# Mutating a minibinder against a DUF3303 protein

The target is a DUF3303 domain-containing protein from Halobacteria: MLFLTYWKVNESMPVEDRNEIAMELTREQQFPPDGVELVRWDGTPDGWGIALMEADDFAAVNNALNMWRTAAGTSAFFEETKTAPAAPTEDIIAQQAAMLEDSPAE

The starting design is a 92-residue minibinder: SDDDYVKLKQYDENTLSIDVNVDKKYFIFVFDIKKQKFNVMGKYFKVKKEDGKSKVIFKKNGNYIEVEVDKDGTVTVEVDGDKYEDSYEPPQ

Co-folded model of the target and the binder:
Amino acid sequence: MLFLTYWKVNESMPVEDRNEIAMELTREQQFPPDGVELVRWDGTPDGWGIALMEADDFAAVNNALNMWRTAAGTSAFFEETKTAPAAPTEDIIAQQAAMLEDSPAE
Amino acid sequence: SDDDYVKLKQYDENTLSIDVNVDKKYFIFVFDIKKQKFNVMGKYFKVKKEDGKSKVIFKKNGNYIEVEVDKDGTVTVEVDGDKYEDSYEPPQ
């Protein structure tokens, strides 16, 4: 099952501390954990980004995000995360078009 | 603070999210309603049952978070001694 996560880091945590956590989890091969496949993982200069994950359920995705939360200790690593089941946008559009379908040329 | 919260989200009849944002600690705990079990993994989490209630404890470097779910849908959260309570409606 595909899940899309929006994430925003907690900017109150110093960037050096966030970078140290990220290096620990990625270079120590802890992230992603078993049961989660990272299909796409993109960040922005403004401290937010997305993660697109294949997993059995929401709990598996949340366990992966909790690795980052537990590594932070006393301050939250994320200011916010939003995770939901995802589908290709073209499939959503096709379903909507089929519900509204008349002549395709009109 | 006024930014502190404990929030329950039910994603479906079986999946409860318990969002804890208290004292700059932000954690999300997932509870399987049908199995009455926490689905949480990691070395700082301990999952157990006490007195017929399901419990998860996070403990690291003096931080303590405890989440407890009763069969009647009562959810109790403790963060460093501070207690919060909420509820969801379990299936019949």

The target site combines a helical face running from Phe58 to Ala71, a loop from Gly73 to Phe78, and a strand from Glu79 to Pro85, along with Phe3 and Pro33. Every structure and binding effect described here is computed, not measured.

Each step mutates the parent sequence, meaning the best design so far. Mutated residues always belong to the binder.

## Step 1: Lys60Tyr

Lys60 lies in strand 6. The starting design has no reliably modelled position on the target, so its contacts are unknown. Does Lys60Tyr impair predicted binding?

Result: Yes, predicted binding is impaired. The variant's placement is also uncertain, so no contact explains the cost of trading a flexible cation for an aromatic ring. Lys60 stays.

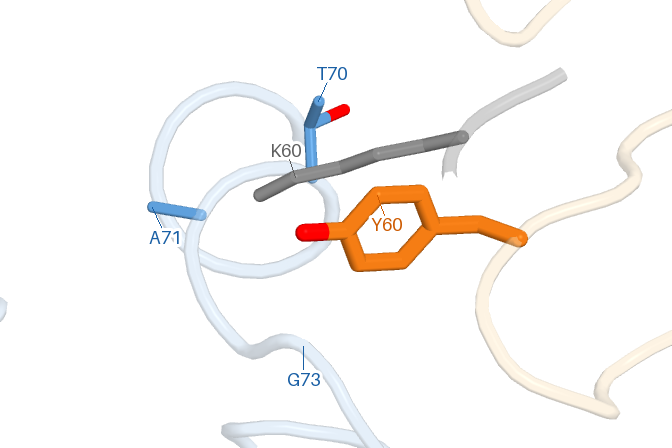
Lys60Tyr is shown with target Thr70, Ala71 and Gly73, with the old side chain in gray, the new one in orange and target residues in blue. In every panel, a dashed line is a polar contact in that particular model; the text goes by what most predictions agree on, which may be fewer bonds.

## Step 2: Val40Ile and Asn63Gln

Val40 sits in a loop and binder Asn63 in strand 7, neither with a known contact. I need a binder predicted to be at least as good as the parent sequence. Does the Val40Ile, Asn63Gln variant clear that bar?

Result: No, it is predicted to fall short. Each side chain gains a carbon, but the binder still does not settle on the target, and neither mutation can be singled out. Both are dropped.

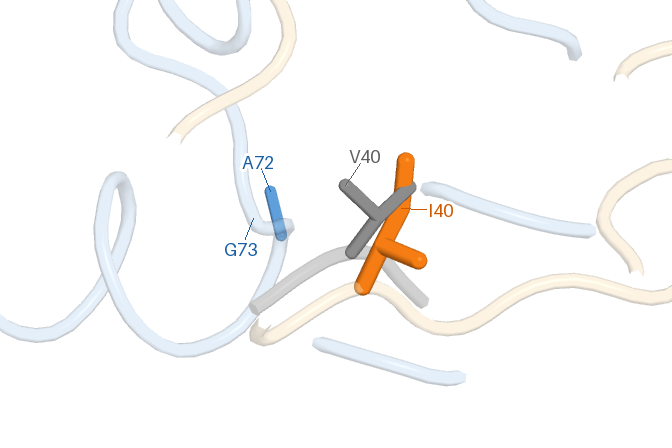
Val40Ile is shown with target Ala72 and Gly73, with the old binder overlaid on the new pose.

## Step 3: Asn21Lys

Asn21, in strand 2, likewise has no established partner. Comment on whether Asn21Lys favours or disfavours predicted binding.

Result: It favours predicted binding. The binder now takes up a defined position, with Lys21 hydrogen-bonded to the backbone of target Glu79. Lysine probably helps by reaching farther than asparagine and bringing a positive charge to an acidic stretch. Asn21Lys enters the parent sequence.

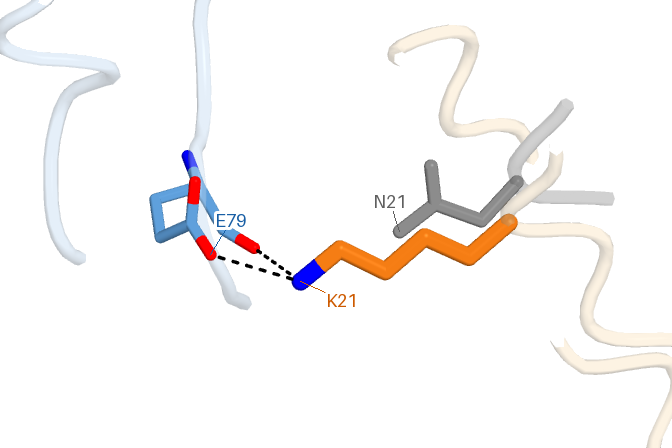
Asn21Lys is shown with target Glu79.

## Step 4: Ile28Gln

Ile28, in strand 3, rests against target Phe58, Asn62 and Arg69, while its backbone hydrogen-bonds to Asn62 and Asn66. Does Ile28Gln impair predicted binding?

Result: Yes, predicted binding is severely impaired, and the binder can no longer be placed reliably. Branched, nonpolar isoleucine likely both fills this spot and steadies the strand for its backbone bonds, jobs that suit flexible, polar glutamine poorly. Ile28 stays.

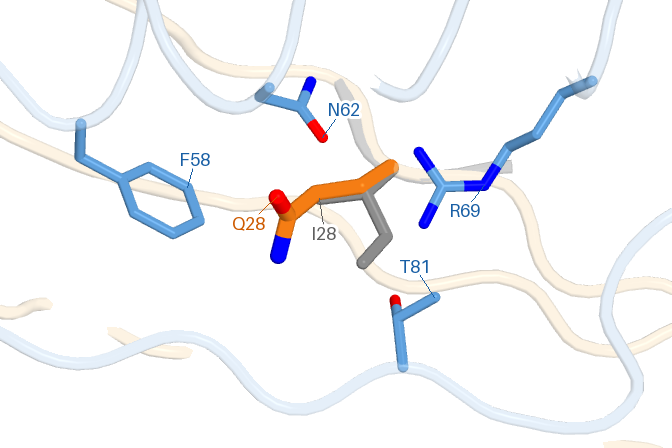
Ile28Gln is shown with target Phe58, Asn62, Arg69 and Thr81, with the variant overlaid on the parent's pose.

## Step 5: Tyr26Trp and Tyr44His

Tyr26, in strand 3, lies against target Phe78, Glu79 and Glu80 and hydrogen-bonds to both the backbone and side chain of Thr81. Loop residue Tyr44 only grazes target Thr70. Is the Tyr26Trp, Tyr44His variant predicted to clear the bar set by the parent sequence?

Result: No, it is predicted to fall far short, with no dependable pose. Tryptophan may be too bulky for the space at 26, or histidine may be a poor substitute at 44; this pair cannot distinguish the two. Both tyrosines stay.

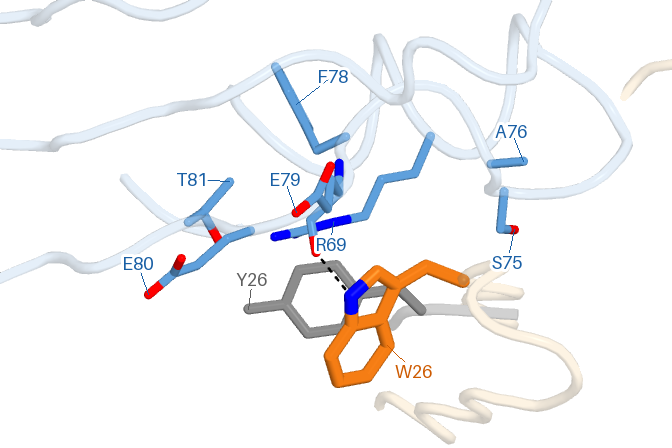
Tyr26Trp is shown with target Arg69, Phe78, Glu79, Glu80 and Thr81.

## Step 6: Phe27Met

Phe27, in strand 3, leans on target Arg69. Comment on whether Phe27Met favours or disfavours predicted binding.

Result: It favours predicted binding. Met27 keeps the contact with Arg69 and adds target Asn66 and Thr70. A flexible nonpolar chain can plausibly follow the helix surface more closely than a rigid ring. Phe27Met is carried forward.

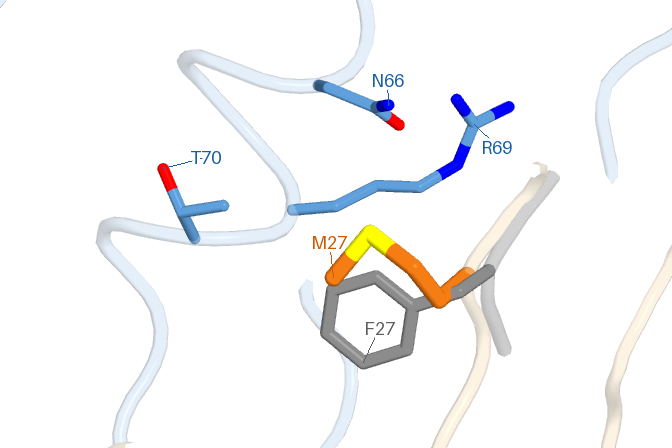
Phe27Met is shown with target Asn66, Arg69 and Thr70.

## Step 7: Lys9Glu and Gln36Lys

Lys9, in strand 1, brushes target Thr83. Gln36, in strand 4, has no lasting contact with the target. Do Lys9Glu and Gln36Lys together impair predicted binding?

Result: No, they improve predicted binding. Glu9 lightly touches target Lys82, while Lys36 still has no steady partner. Replacing a positive charge with a negative one near Lys82 is a plausible benefit, though neither mutation is tested alone. Both join the parent sequence.

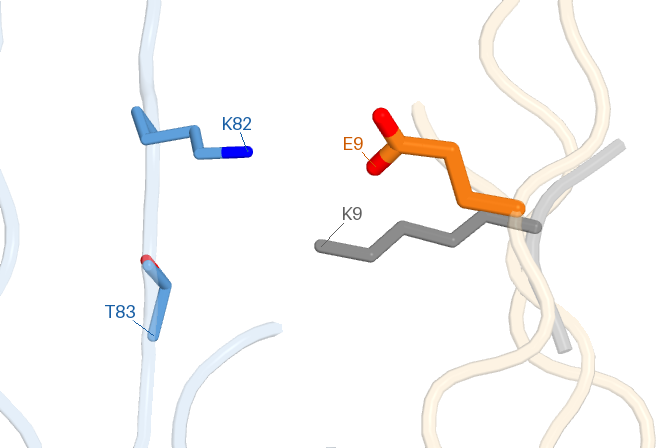
Lys9Glu is shown with target Lys82 and Thr83.

## Step 8: Met41Pro

Loop residue Met41 nestles against target Pro33, Asn63 and Met67. I need predicted binding at least as good as that of the parent sequence. Does the Met41Pro variant deliver it?

Result: No, it falls short in the prediction. Pro41 retains only the contact with target Asn63. Its compact ring is probably too short to reach the nonpolar Pro33 and Met67, and it also restricts the loop. Met41 stays.

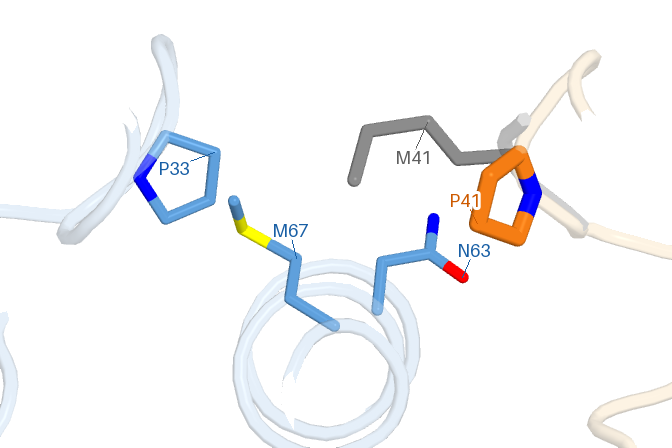
Met41Pro is shown with target Pro33, Asn63 and Met67.

## Step 9: Tyr44Ile and Asn61Ala

Both positions lie in loops. Tyr44 just reaches target Thr70, and Asn61 makes no consistent target contact. Comment on whether Tyr44Ile with Asn61Ala favours or disfavours predicted binding.

Result: The pair strongly disfavours predicted binding, and the binder shifts on the target. Ile44 still grazes Thr70 and Ala61 has no steady partner, so the local contacts do not explain the loss. Neither mutation is kept.

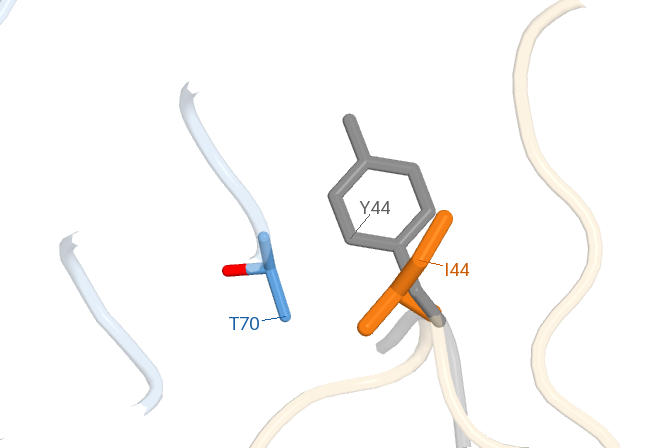
Tyr44Ile is shown with target Thr70.

## Step 10: Tyr44Ile

Here Tyr44, with its light touch on target Thr70, is the only residue changed. Does Tyr44Ile alone impair predicted binding?

Result: Yes, predicted binding is severely impaired, and the pose becomes uncertain. This mutation could therefore account for the loss in step 9. So slight a contact does not explain the effect; tyrosine may instead support the binder's own loop in a way that isoleucine, and perhaps histidine, cannot. Tyr44 stays.

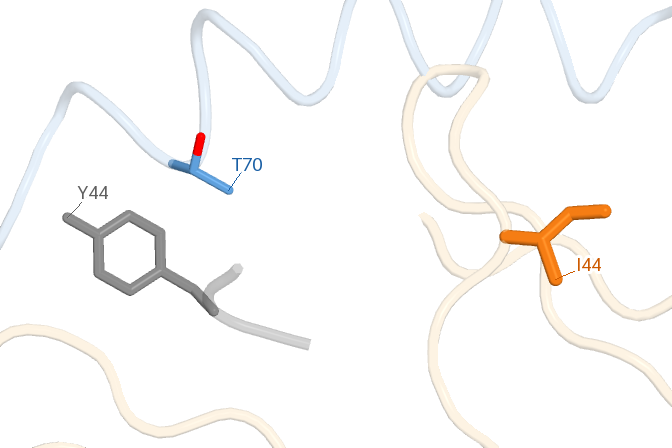
Tyr44Ile is shown with target Thr70, with the variant overlaid on the parent's pose.

## Step 11: Ile28Ala

In the current parent sequence, Ile28 presses against target Asn62 and Arg69 and makes backbone hydrogen bonds to Asn62 and Asn66. Is the Ile28Ala variant predicted to be at least as good?

Result: No, it is predicted to fall far short, and it has no reliable placement. Alanine is nonpolar and offers the same backbone groups, so those features alone seem insufficient. Together with Ile28Gln, this suggests a need for branched, nonpolar bulk. Ile28 is retained.

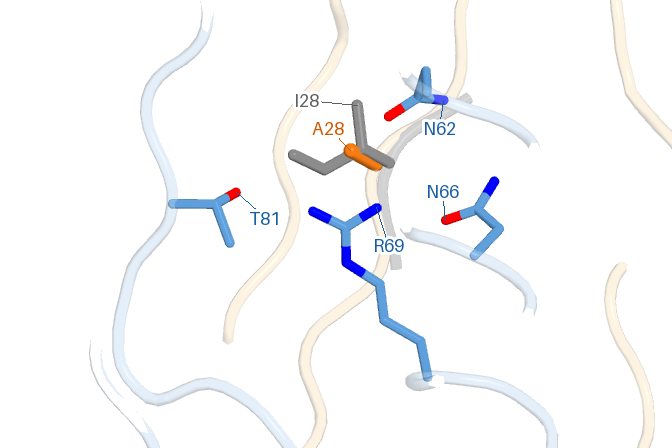
Ile28Ala is shown with target Asn62, Asn66, Arg69 and Thr81.

## Step 12: Tyr26Phe

The Tyr26 ring lies along target Phe78, Glu79 and Glu80, and its hydroxyl hydrogen-bonds to Thr81. Comment on whether Tyr26Phe favours or disfavours predicted binding.

Result: It does neither, as predicted binding is about the same. Phe26 loses the bonds to Thr81 but keeps the ring contacts. The ring's fit thus appears to matter more than the hydroxyl, perhaps because burying a polar group costs about what its bonds repay. The parent sequence keeps Tyr26.

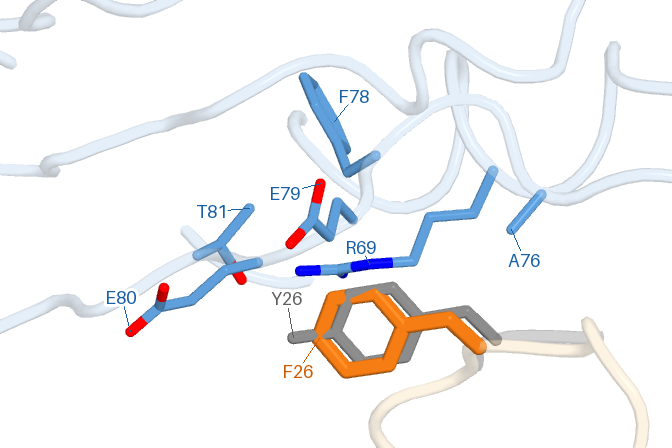
Tyr26Phe is shown with target Phe78, Glu79, Glu80 and Thr81.

## Step 13: Ser17Asp and Lys24Met

Ser17, in strand 2, sits against target Phe58. Loop residue Lys24 shares a backbone-to-backbone hydrogen bond with target Ala76. Do Ser17Asp and Lys24Met together impair predicted binding?

Result: Yes, predicted binding is severely impaired, leaving no trustworthy pose. Aspartate's short side chain may hold its charge too close to the Phe58 ring. Methionine could make the same backbone bond as lysine, but the lost charge may matter. The cause is unresolved, and both are dropped.

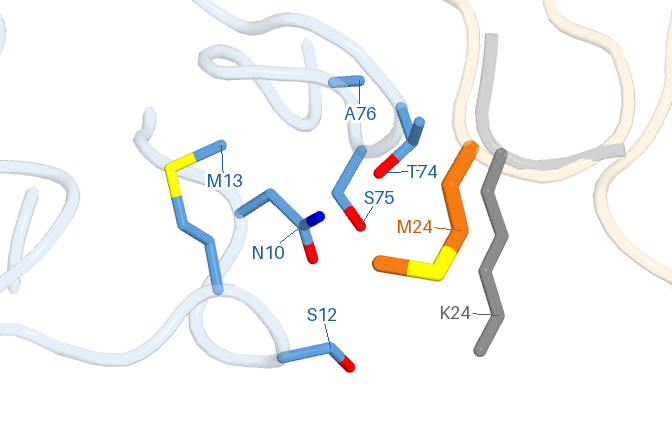
Lys24Met is shown with target Thr74, Ser75 and Ala76, with the variant overlaid on the parent's pose.

## Step 14: Ser17Glu and Asn63Asp

Ser17 contacts target Phe58, and binder Asn63 hydrogen-bonds to the backbone of target Gly73. I need a binder predicted to match the parent sequence or better. Does the Ser17Glu, Asn63Asp variant clear that bar?

Result: Yes, and it is predicted to surpass it. Glu17 still lies against Phe58, while Asp63 only skims Gly73 and Thr74, without the hydrogen bond. A bond from binder Asn39 to target Asn63 also disappears.

The contacts do not explain the gain. Glutamate might lay its extra carbons against the ring while holding its charge farther away than aspartate can. Both mutations are carried forward.

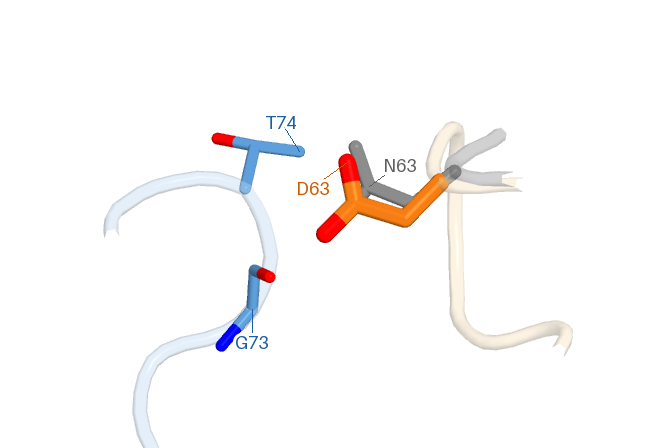
Asn63Asp is shown with target Gly73 and Thr74.

## Step 15: Glu17Ser and Lys43Glu

Glu17 rests on target Phe58, whereas loop residue Lys43 has no persistent target contact. Comment on whether Glu17Ser with Lys43Glu favours or disfavours predicted binding.

Result: The pair disfavours predicted binding. Ser17 still meets Phe58, and Glu43 finds no stable partner. Elsewhere, binder Thr15 gains contact with Phe58, and binder Tyr26 and Asn39 gain hydrogen bonds to target Thr81 and Asn63, respectively. Lys24 loses its backbone bond to target Ala76.

These mixed changes give no clear explanation. The loss fits a preference for Glu17, but the charge reversal at 43 could also be responsible. Neither is kept.

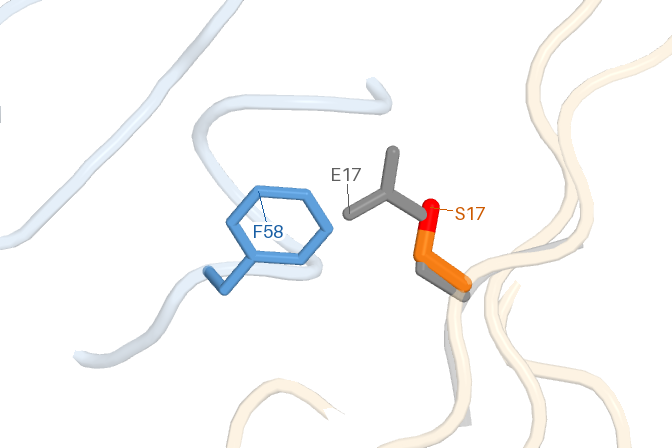
Glu17Ser is shown with target Phe58.

## Step 16: Asp63Asn

Binder Asp63 makes glancing contact with target Gly73 and Thr74. Does Asp63Asn impair predicted binding?

Result: No; predicted binding is left essentially intact. The new asparagine brushes Gly73, and binder Asn39 regains its hydrogen bond to target Asn63. Because reversing Asn63Asp changes so little, Ser17Glu probably supplied most of the gain in step 14. The parent sequence keeps Asp63.

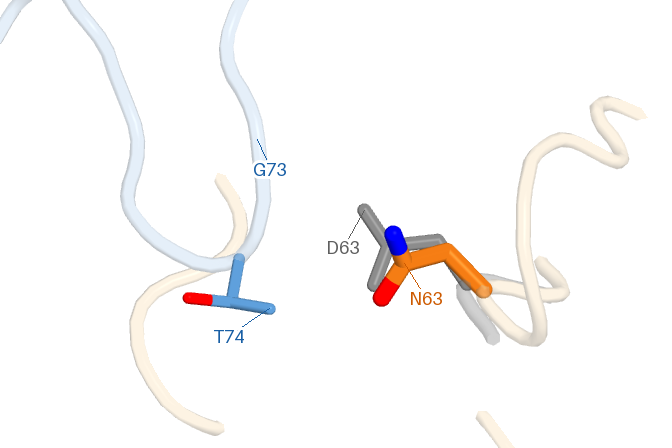
Asp63Asn is shown with target Gly73 and Thr74.

## The resulting design

The best design overall is the one from step 14: SDDDYVKLEQYDENTLEIDVKVDKKYMIFVFDIKKKKFNVMGKYFKVKKEDGKSKVIFKKNGDYIEVEVDKDGTVTVEVDGDKYEDSYEPPQ

It carries Lys9Glu, Ser17Glu, Asn21Lys, Phe27Met, Gln36Lys and Asn63Asp. It is predicted to bind far better than the starting design, and its interface is modelled with confidence.

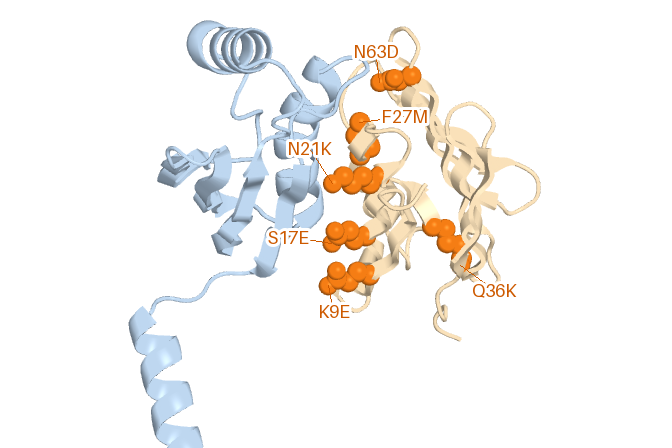
The whole final complex is shown with the target in pale blue, the binder in pale orange and side chains that differ from the start as orange spheres.

## What this target wants from a binder

The predictions favour an interface built around binder strand 3. Position 26 takes a six-membered aromatic ring, tyrosine or phenylalanine, against target Phe78 to Glu80. Position 27 prefers flexible methionine over Asn66, Arg69 and Thr70. Position 28 calls for branched, nonpolar isoleucine, with its backbone bonded to Asn62 and Asn66.

Around this strand, the predictions favour long side chains: Met41 reaching target Pro33 and Met67, and probably Glu17 beside target Phe58. They also favour complementary charges along the target strand. In the final model, Lys21 forms a salt bridge with Glu79, as does Glu9 with Lys82, although only Lys21 has been tested alone.

Other modelled contacts have less evidence behind them. Binder Tyr11 and Val30 lie against target Phe58, and binder Phe45 and Phe58 against target Thr70. Lys24 and Lys60 bond to the backbones of target Ala76 and Thr70, respectively. Binder position 63 accepts aspartate or asparagine about equally.

The predictions argue against glutamine or alanine at 28, proline at 41, isoleucine at 44 and, in the starting design at least, tyrosine at 60. Tyr26Trp, Tyr44His, Ser17Asp and Lys24Met deserve caution, though their large predicted losses arise only in pairs. Tyr44 is worth keeping despite its slight contact with the target.